# A nanobody against a Thermomonosporaceae guanylate cyclase domain-containing protein

Target sequence: MNRTIIGTDIVGFGHDRRRDAGTQAFLRDRMYGVLSDAFKITGLPWEDCRFEDRGDGVLIITPLDVDPAEAMDPLAHHLAALLRHANRLANPISRLRLRVAVHSGRVHEDPFGVHGDAVNHMARLLDAAAFKDAIEDAGADVGLLVSGALFGEATAASIMVNPAAYREIEVTNKETRTVAHLWLSA

Starting nanobody: DVQLVESGGGLVNPGGSLRLSCAASGRTSSILATGWFRQAPGKEREFVVAIDFQGKTKDAVSLEGRFTISRDNAKNTVYLQINSLRPEDTAVYYCASASDNGLDYVDNPEYFQYWGQGTLVTVSS

Backbone model:
């Protein structure tokens, strides 16, 4: 039984030395607010998700009855709009930019957290150098990276996903190469 | 780092009520669940009630609904309301926080990463 697995990271969270503890707290609070609003506008069941805070971002696991396609184009467009609004008055230090990775797979839960191969795959997508480089090269506020398996299933089953809005990128993790599909905000 | 400070403990008569507070400071946005536990002398720490960051709760069934949890996000504070106090409610009460909102697991003390120092509740006979 598959769950939608969504991981987020704040771009440059701990690497910009001008972002002191107070700025980091501000960015984290803003991330949760923007994610909450985007989920609710999209119709994703924010209040029924399992969350695990990761410091630089958050891991979000949807309940079983969620169509993972909802976490693709619909979520990405709402995130982009919300971030454009939130960033209108931001300076470079307070500007919130997000990388988001989405995968679908089996999840294991215990008192120590959320685990499994699918969670690890989402984490590899989220941390991929090609993803980080692409969002920086574009100067985008939002990048969405969708696993090859999820993209293939969603585009075959749902007309709500626009395949032309994504470009294919290769994600390399040590000895493993896989294809994923990238969406970048304008 | 998250720091938790309980307050509001004291001596109360049987049948009375008491409200405990758990004030959080530090990296409070990482708190996705807060729980209350208690430990009576010579007994193991016992789960009481928990609330996640969205307001969902889980109660220990054996406590018959006498314990109500609530939170005030503006103050980064979680409250435990204890009603119809009995001598067996005498214990040190601890709040704890987790960076995860898995309410099915909150009855396990190992689920929580940060703990307060506790506040003593004594119910006189």
């Amino acid at each position: 039984m598959n769950r939608t697995i969504i991981g987020t990271d704040i771009v440059g969270f701990g690497h910009d030395r001008r972002r002191d503890a107070g700025t980091q707290a501000f960015l984290r609070d803003r991330m949760y607010g923007v994610l909450s609003d985007a989920f609710k506008i999209t119709g994703l069941p924010w209040e029924d998700c399992r969350f695990e805070d990761r410091g630089d971002g958050v891991l979000i696991i949807t309940p079983l009855d969620v169509d993972p396609a909802e976490a693709m184009d619909p979520l990405a467009h709402h995130l982009a709009a919300l971030l454009r609004h939130a960033n209108r008055l931001a300076n470079p230090i307070s500007r919130l930019r997000l990388r988001v990775a989405v995968h679908s797979g089996r999840v294991h839960e215990d008192p120590f957290g959320v685990h499994g191969d699918a969670v690890n795959h989402m984490a590899r997508l989220l941390d991929a150098a090609a993803f980080k480089d692409a969002i920086e090269d574009a100067g985008a506020d939002v990048g969405l990276l969708v696993s090859g398996a999820l993209f293939g299933e969603a585009t075959a089953a749902s007309i709500m996903v626009n395949p032309a809005a994504y470009r294919e990128i290769e994600v390399t993790n040590k000895e493993t190469r896989t294809v994923a599909h990238l969406w970048l905000s304008a | 780092d998250v720091q938790l400070v309980e307050s509001g403990g004291g001596l109360v008569n049987p049948g009375g009520s008491l409200r405990l507070s758990c004030a959080a400071s530090g990296r409070t946005s990482s708190i996705l669940a807060t729980g209350w536990f208690r430990q009576a002398p010579g007994k193991e720490r016992e789960f009481v009630v928990a609330i996640d960051f969205q307001g969902k709760t889980k109660d220990a069934v054996s406590l018959e609904g006498r314990f109500t949890i609530s939170r005030d996000n503006a103050k980064n504070t979680v409250y435990l309301q204890i009603n119809s106090l009995r001598p067996e409610d005498t214990a040190v009460y601890y709040c704890a926080s987790a960076s995860d909102n898995g309410l099915d697991y909150v009855d396990n003390p190992e689920y929580f990463q940060y703990w307060g120092q506790g506040t003593l509740v004594t119910v006189s006979s």

The site centered on the target's R50–D53 strand, flanked by helical residues such as R28, Y32 and E47 and by the P111–F112 loop. The structures were modeled, so every binding effect here is a prediction, not a measurement.

Numbering is sequential along each chain, not an antibody scheme. Substituted residues are the binder's, and their contact partners are the target's unless noted. Each round was built on, and compared with, the best design so far.

## CDR2 and the target strand

Round 1 changed Q to Y at position 54, K to G at 56 and A to L at 98. Q54 had touched W46 and E47, K56 had salt-bridged D48, and A98 had no steady partner. The predicted outcome was a large loss. No reliable pose emerged, perhaps partly because glycine cannot form that bridge.

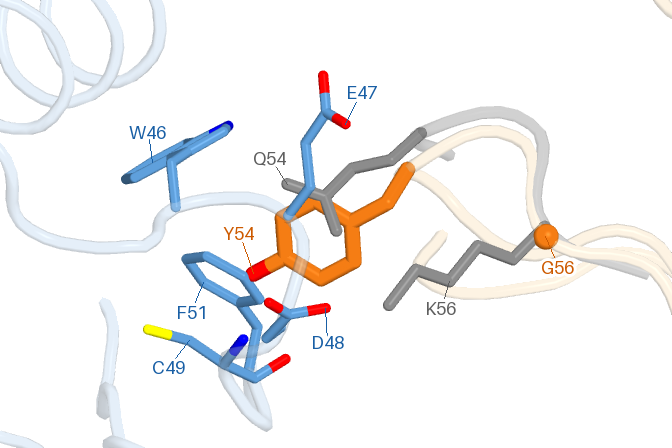
Q54Y and K56G overlaid on the earlier pose near W46–D48, with old side chains gray, new ones orange and target residues blue. These views use one predicted model apiece and draw its polar contacts as dashes; the discussion ignores those that don't recur across predictions.

Round 2 changed S to R at position 99 and Y to N at 105. S99 had paired backbones with D53, and Y105 had covered E109–P111. Predicted binding went down. The pairing survived, but N105 reached only P111, suggesting that this surface wanted a broader side chain.

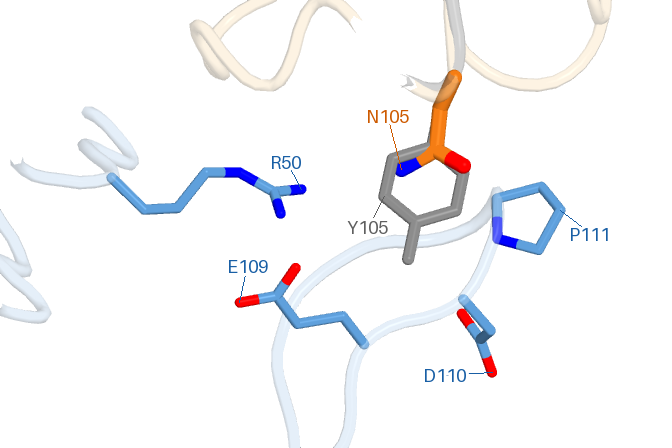
Y105N beside target E109–P111.

Round 3 changed L to Y at position 32, K to R at 56 and N to Q at 101. L32 had rested against target Y32 and F51–D53, K56 against E47 and D48, and N101 had hydrogen-bonded to the C49 and F51 backbone. Modeled engagement waned sharply. Placement was uncertain; three larger side chains may have crowded the interface.

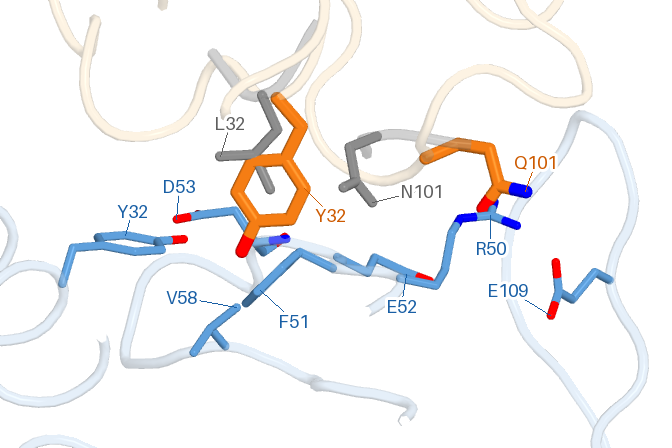
L32Y and N101Q overlaid on the earlier pose near target Y32 and F51.

Round 4 changed Q to I at position 54, S to R at 99 and N to S at 101, where the originals had met W46/E47, D53 and C49/F51, respectively. One would expect much weaker binding. Most of those contacts remained, but the C49 bond and binder K56's bridge to D48 disappeared, possibly contributing.

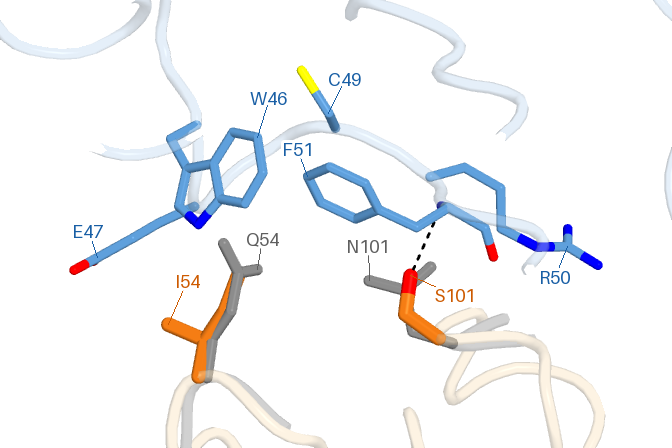
N101S and Q54I near target W46, E47 and F51.

Round 5 changed L to E at position 32, which lay against Y32 and F51–D53, and S to R at 99, opposite D53. The computed result was a heavy loss. There was no dependable pose, plausibly because glutamate brought negative charge toward E52 and D53.

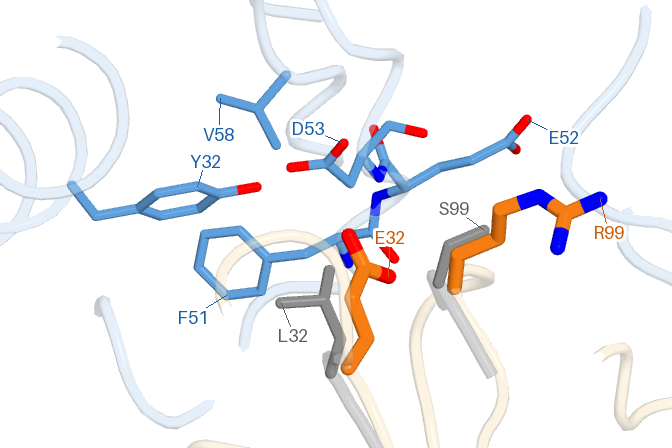
L32E and S99R overlaid on the earlier pose near target F51–D53.

Round 6 changed S to Q at position 30, which grazed R28 and D53, and N to D at 101, which bonded to C49 and F51. Predicted binding fell steeply. The pose was unresolved; aspartate's side chain, unlike asparagine's, cannot donate hydrogen bonds to backbone carbonyls, which may have mattered.

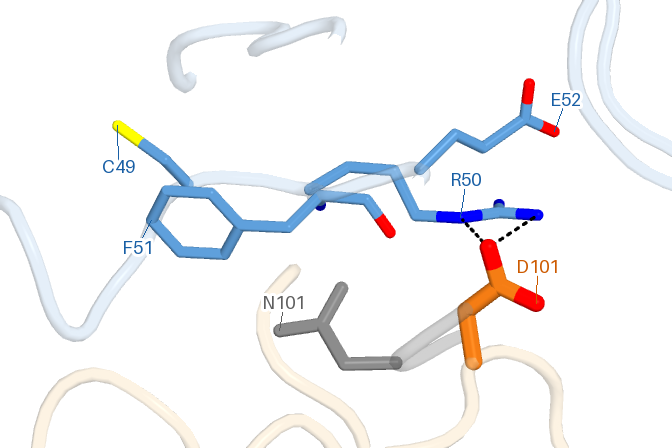
N101D beside target C49–E52.

## CDR1 and the R28 helix

Round 7 changed S to N at position 29 and Y to F at 105. S29 had hydrogen-bonded to R28, while Y105 had covered E109–P111 and bonded to the E109 backbone. Modeled engagement intensified, and both substitutions were carried forward.

N29 bonded to R28, D29 and the A25 backbone, while F105 kept the packing without the hydroxyl. The amide, both donor and acceptor, probably suited this polar helix, though neither substitution was tested alone.

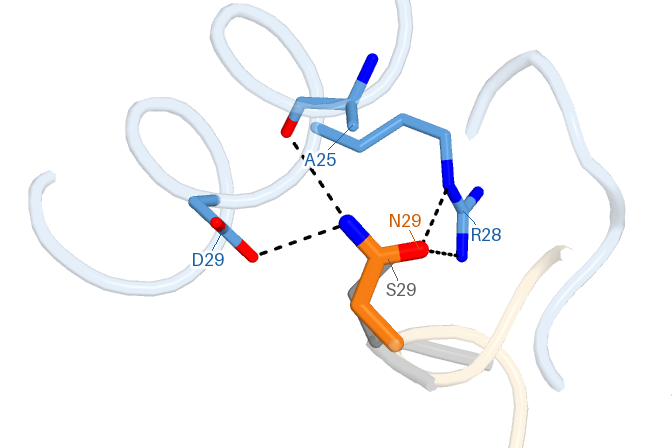
S29N beside target A25, R28 and D29.

Round 8 changed N to D at position 29, S to G at 30 and F to H at 53. N29 had gripped the helix, S30 had brushed R28 and D53, and F53 had leaned on F51. One would expect far looser binding. No clear pose formed; lost amide donors and repulsion from target D29 were possible causes.

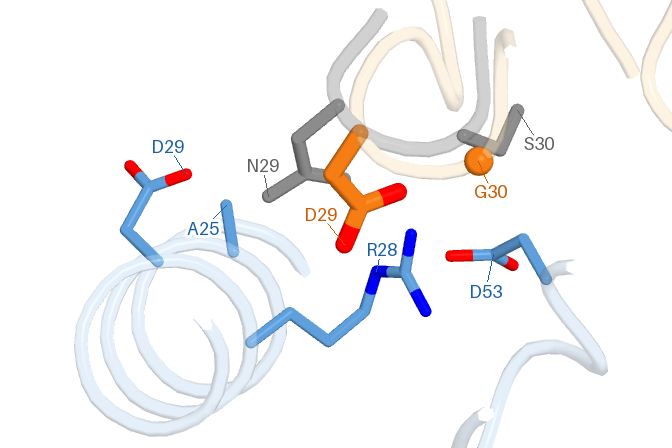
N29D and S30G overlaid on the earlier pose near target R28 and D29.

## CDR3 along the strand

Round 9 changed S to N at position 99, D to P at 100 and E to S at 110. S99 had paired with D53, D100 had salt-bridged R50 close to E52, and E110 had skimmed F112. The prediction was a major loss. Docking was uncertain, perhaps because proline distorted the strand-pairing backbone.

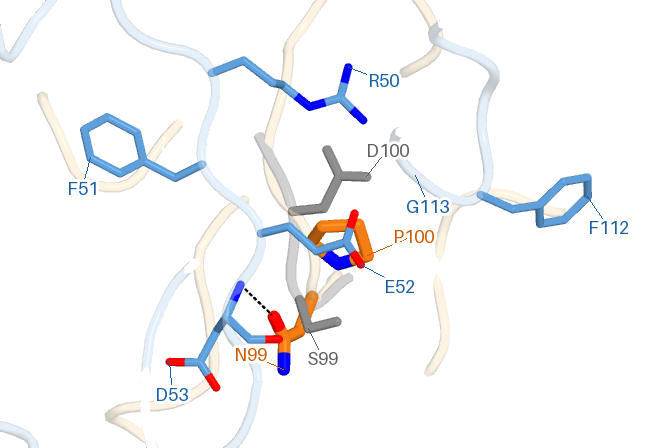
D100P and S99N overlaid on the earlier pose near target R50–D53.

Round 10 changed D to N at position 100, N to S at 101 and Y to F at 111. D100 had sat by R50 and E52, N101 had bonded to F51, and Y111 had rested on P111. Predicted binding went up, and all three were kept.

N100 gave up the salt bridge and settled against E52, while S101 and F111 preserved their predecessors' contacts. Relieving repulsion from E52 may have outweighed the bridge, but credit could not be divided.

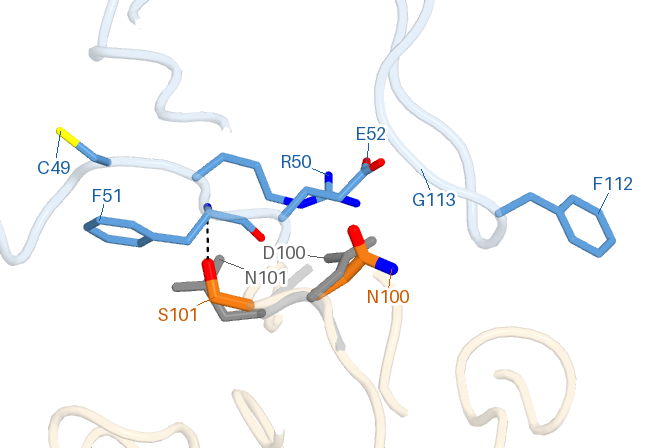
N101S and D100N beside target R50–E52.

Round 11 changed R to Q at position 27, F to M at 53 and S to F at 101. R27 had been near like-charged R28, F53 against W46 and F51, and S101 bonded to F51. Computed engagement dropped sharply. The binder found no convincing position; a ring at 101 may have obstructed backbone pairing.

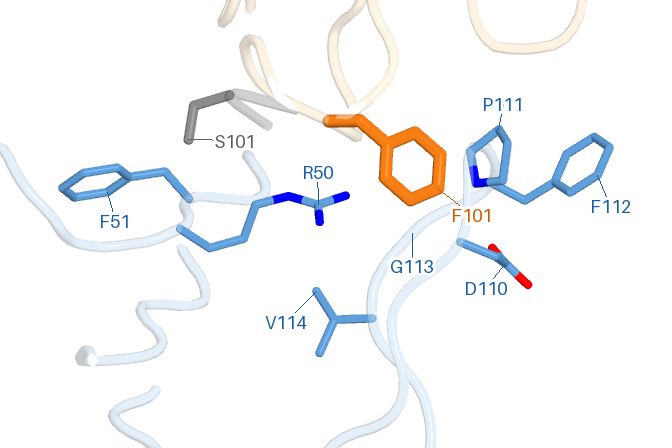
S101F overlaid on the earlier pose near target R50 and F51.

Round 12 changed N to Y at position 100, next to E52, and F to I at 111, next to P111. One would expect a much weaker binder. Y100 nevertheless touched F51, E52, G113 and V114 and bonded to E109. I111 still met P111, although binder N108 no longer did. These contacts did not explain so large a decline.

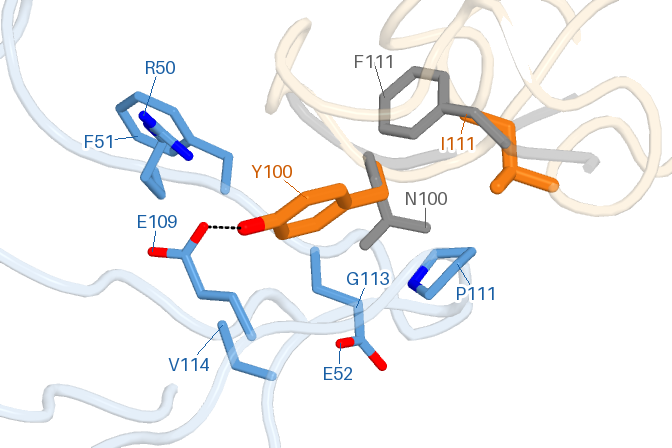
N100Y and F111I near target E52, E109 and P111.

## The surfaces around F51 and P111

Round 13 changed R to Y at position 27, near R28, and L to V at 32, against Y32 and F51–D53. The modeled outcome was a large loss. No trustworthy pose resulted; valine may have been too short to fill leucine's place.

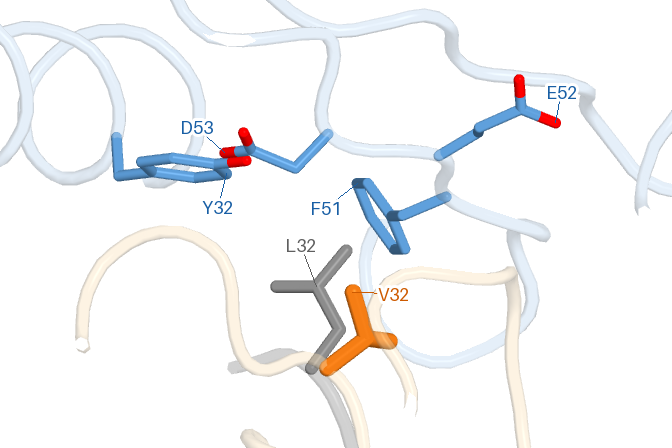
L32V overlaid on the earlier pose near target Y32 and F51–D53.

Round 14 changed S to E at position 101, bonded to F51, and F to R at 105, against R50 and E109–P111. Predicted binding plunged. The complex was poorly defined, perhaps because both close-packed positions now held long, charged side chains.

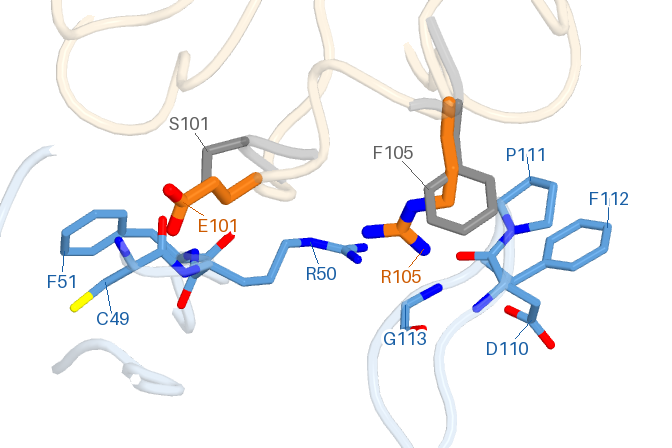
S101E and F105R overlaid on the earlier pose near target F51 and P111.

Round 15 changed L to V at position 32 and S to F at 101, both previously touching F51. Modeled engagement weakened greatly. The pose was unreliable, as in rounds 11 and 13, casting suspicion on both substitutions without separating them.

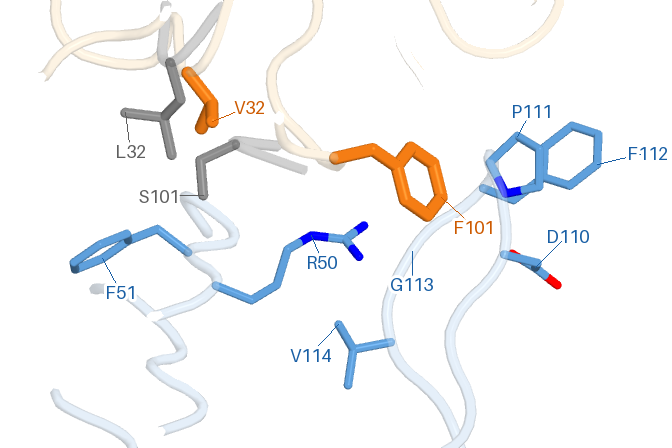
L32V and S101F overlaid on the earlier pose near target F51.

Round 16 changed S to G at position 30, S to T at 101 and F to L at 105. S30 had grazed R28 and D53, S101 had bonded to F51, and F105 had covered R50 and E109–P111. One would expect far weaker binding. G30 and T101 kept the old contacts, but L105 only brushed its patch, implicating the missing ring.

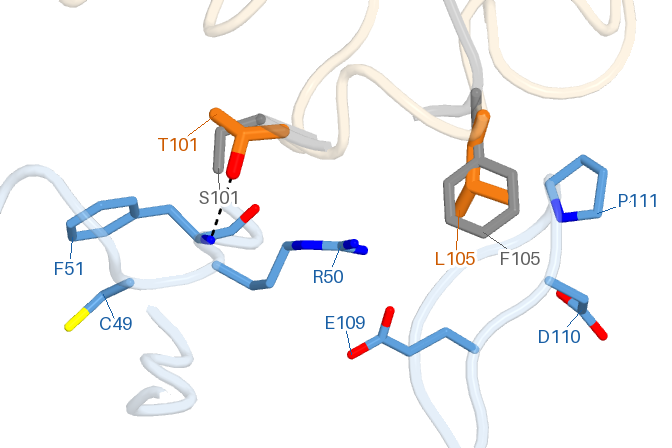
S101T and F105L near target F51 and E109–P111.

Round 17 changed G to E at position 102, which lightly touched R50, and E to Y at 110, which lay against F112. The computed outcome was a severe loss. No firm pose remained to explain it, though the loop may have needed glycine's flexibility.

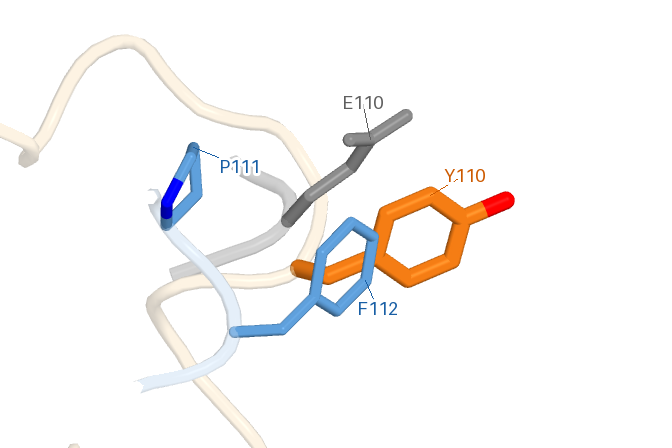
E110Y overlaid on the earlier pose near target P111 and F112.

Round 18 changed Q to L at position 54 and S to R at 99. Q54 had touched E47 and bonded to the W46 backbone, and S99 had paired with D53. Predicted binding rose, and both were kept.

L54 retained only the E47 packing, R99 kept the pairing, and binder R27 newly bonded to Q24 and packed against R28. Arginine might suit the acidic strand, but it made no salt bridge and had appeared in three losing variants, so the cause remained unclear.

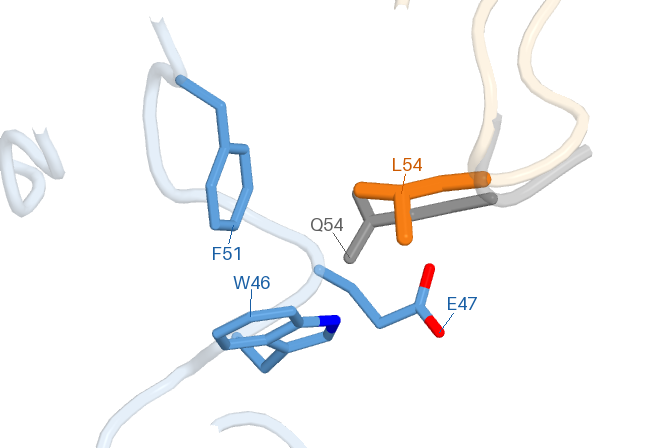
Q54L beside target W46, E47 and F51.

## What the target favored

The best design came from round 18 and carried S29N, Q54L, S99R, D100N, N101S, Y105F and Y111F. It had a confidently modeled interface and far better predicted binding than the start.

Final nanobody: DVQLVESGGGLVNPGGSLRLSCAASGRTNSILATGWFRQAPGKEREFVVAIDFLGKTKDAVSLEGRFTISRDNAKNTVYLQINSLRPEDTAVYYCASARNSGLDFVDNPEFFQYWGQGTLVTVSS

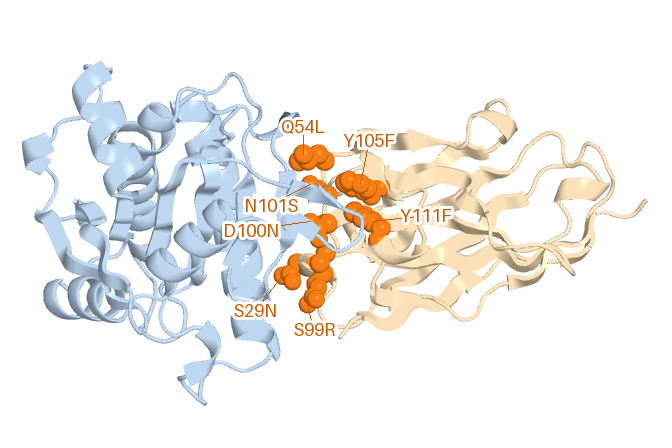
The final complex, with the target pale blue, the binder pale orange and substituted side chains as orange spheres.

The predictions favored backbone pairing from binder positions 99 and 101 to target D53 and F51, with a neutral amide at 100 and a small serine at 101. Around that core, they favored leucine at 32 and phenylalanine at 53 against F51, and aromatic rings at 105 and 111 against P111. At the edges, they favored asparagine at 29 for the R28 helix, leucine at 54 beside E47, and lysine at 56 for D48.

They disfavored variants with acids at 29, 32 or 101, bulk at 101, proline or tyrosine at 100, or no ring at 105. Since substitutions always came in groups, each of these preferences remained an inference.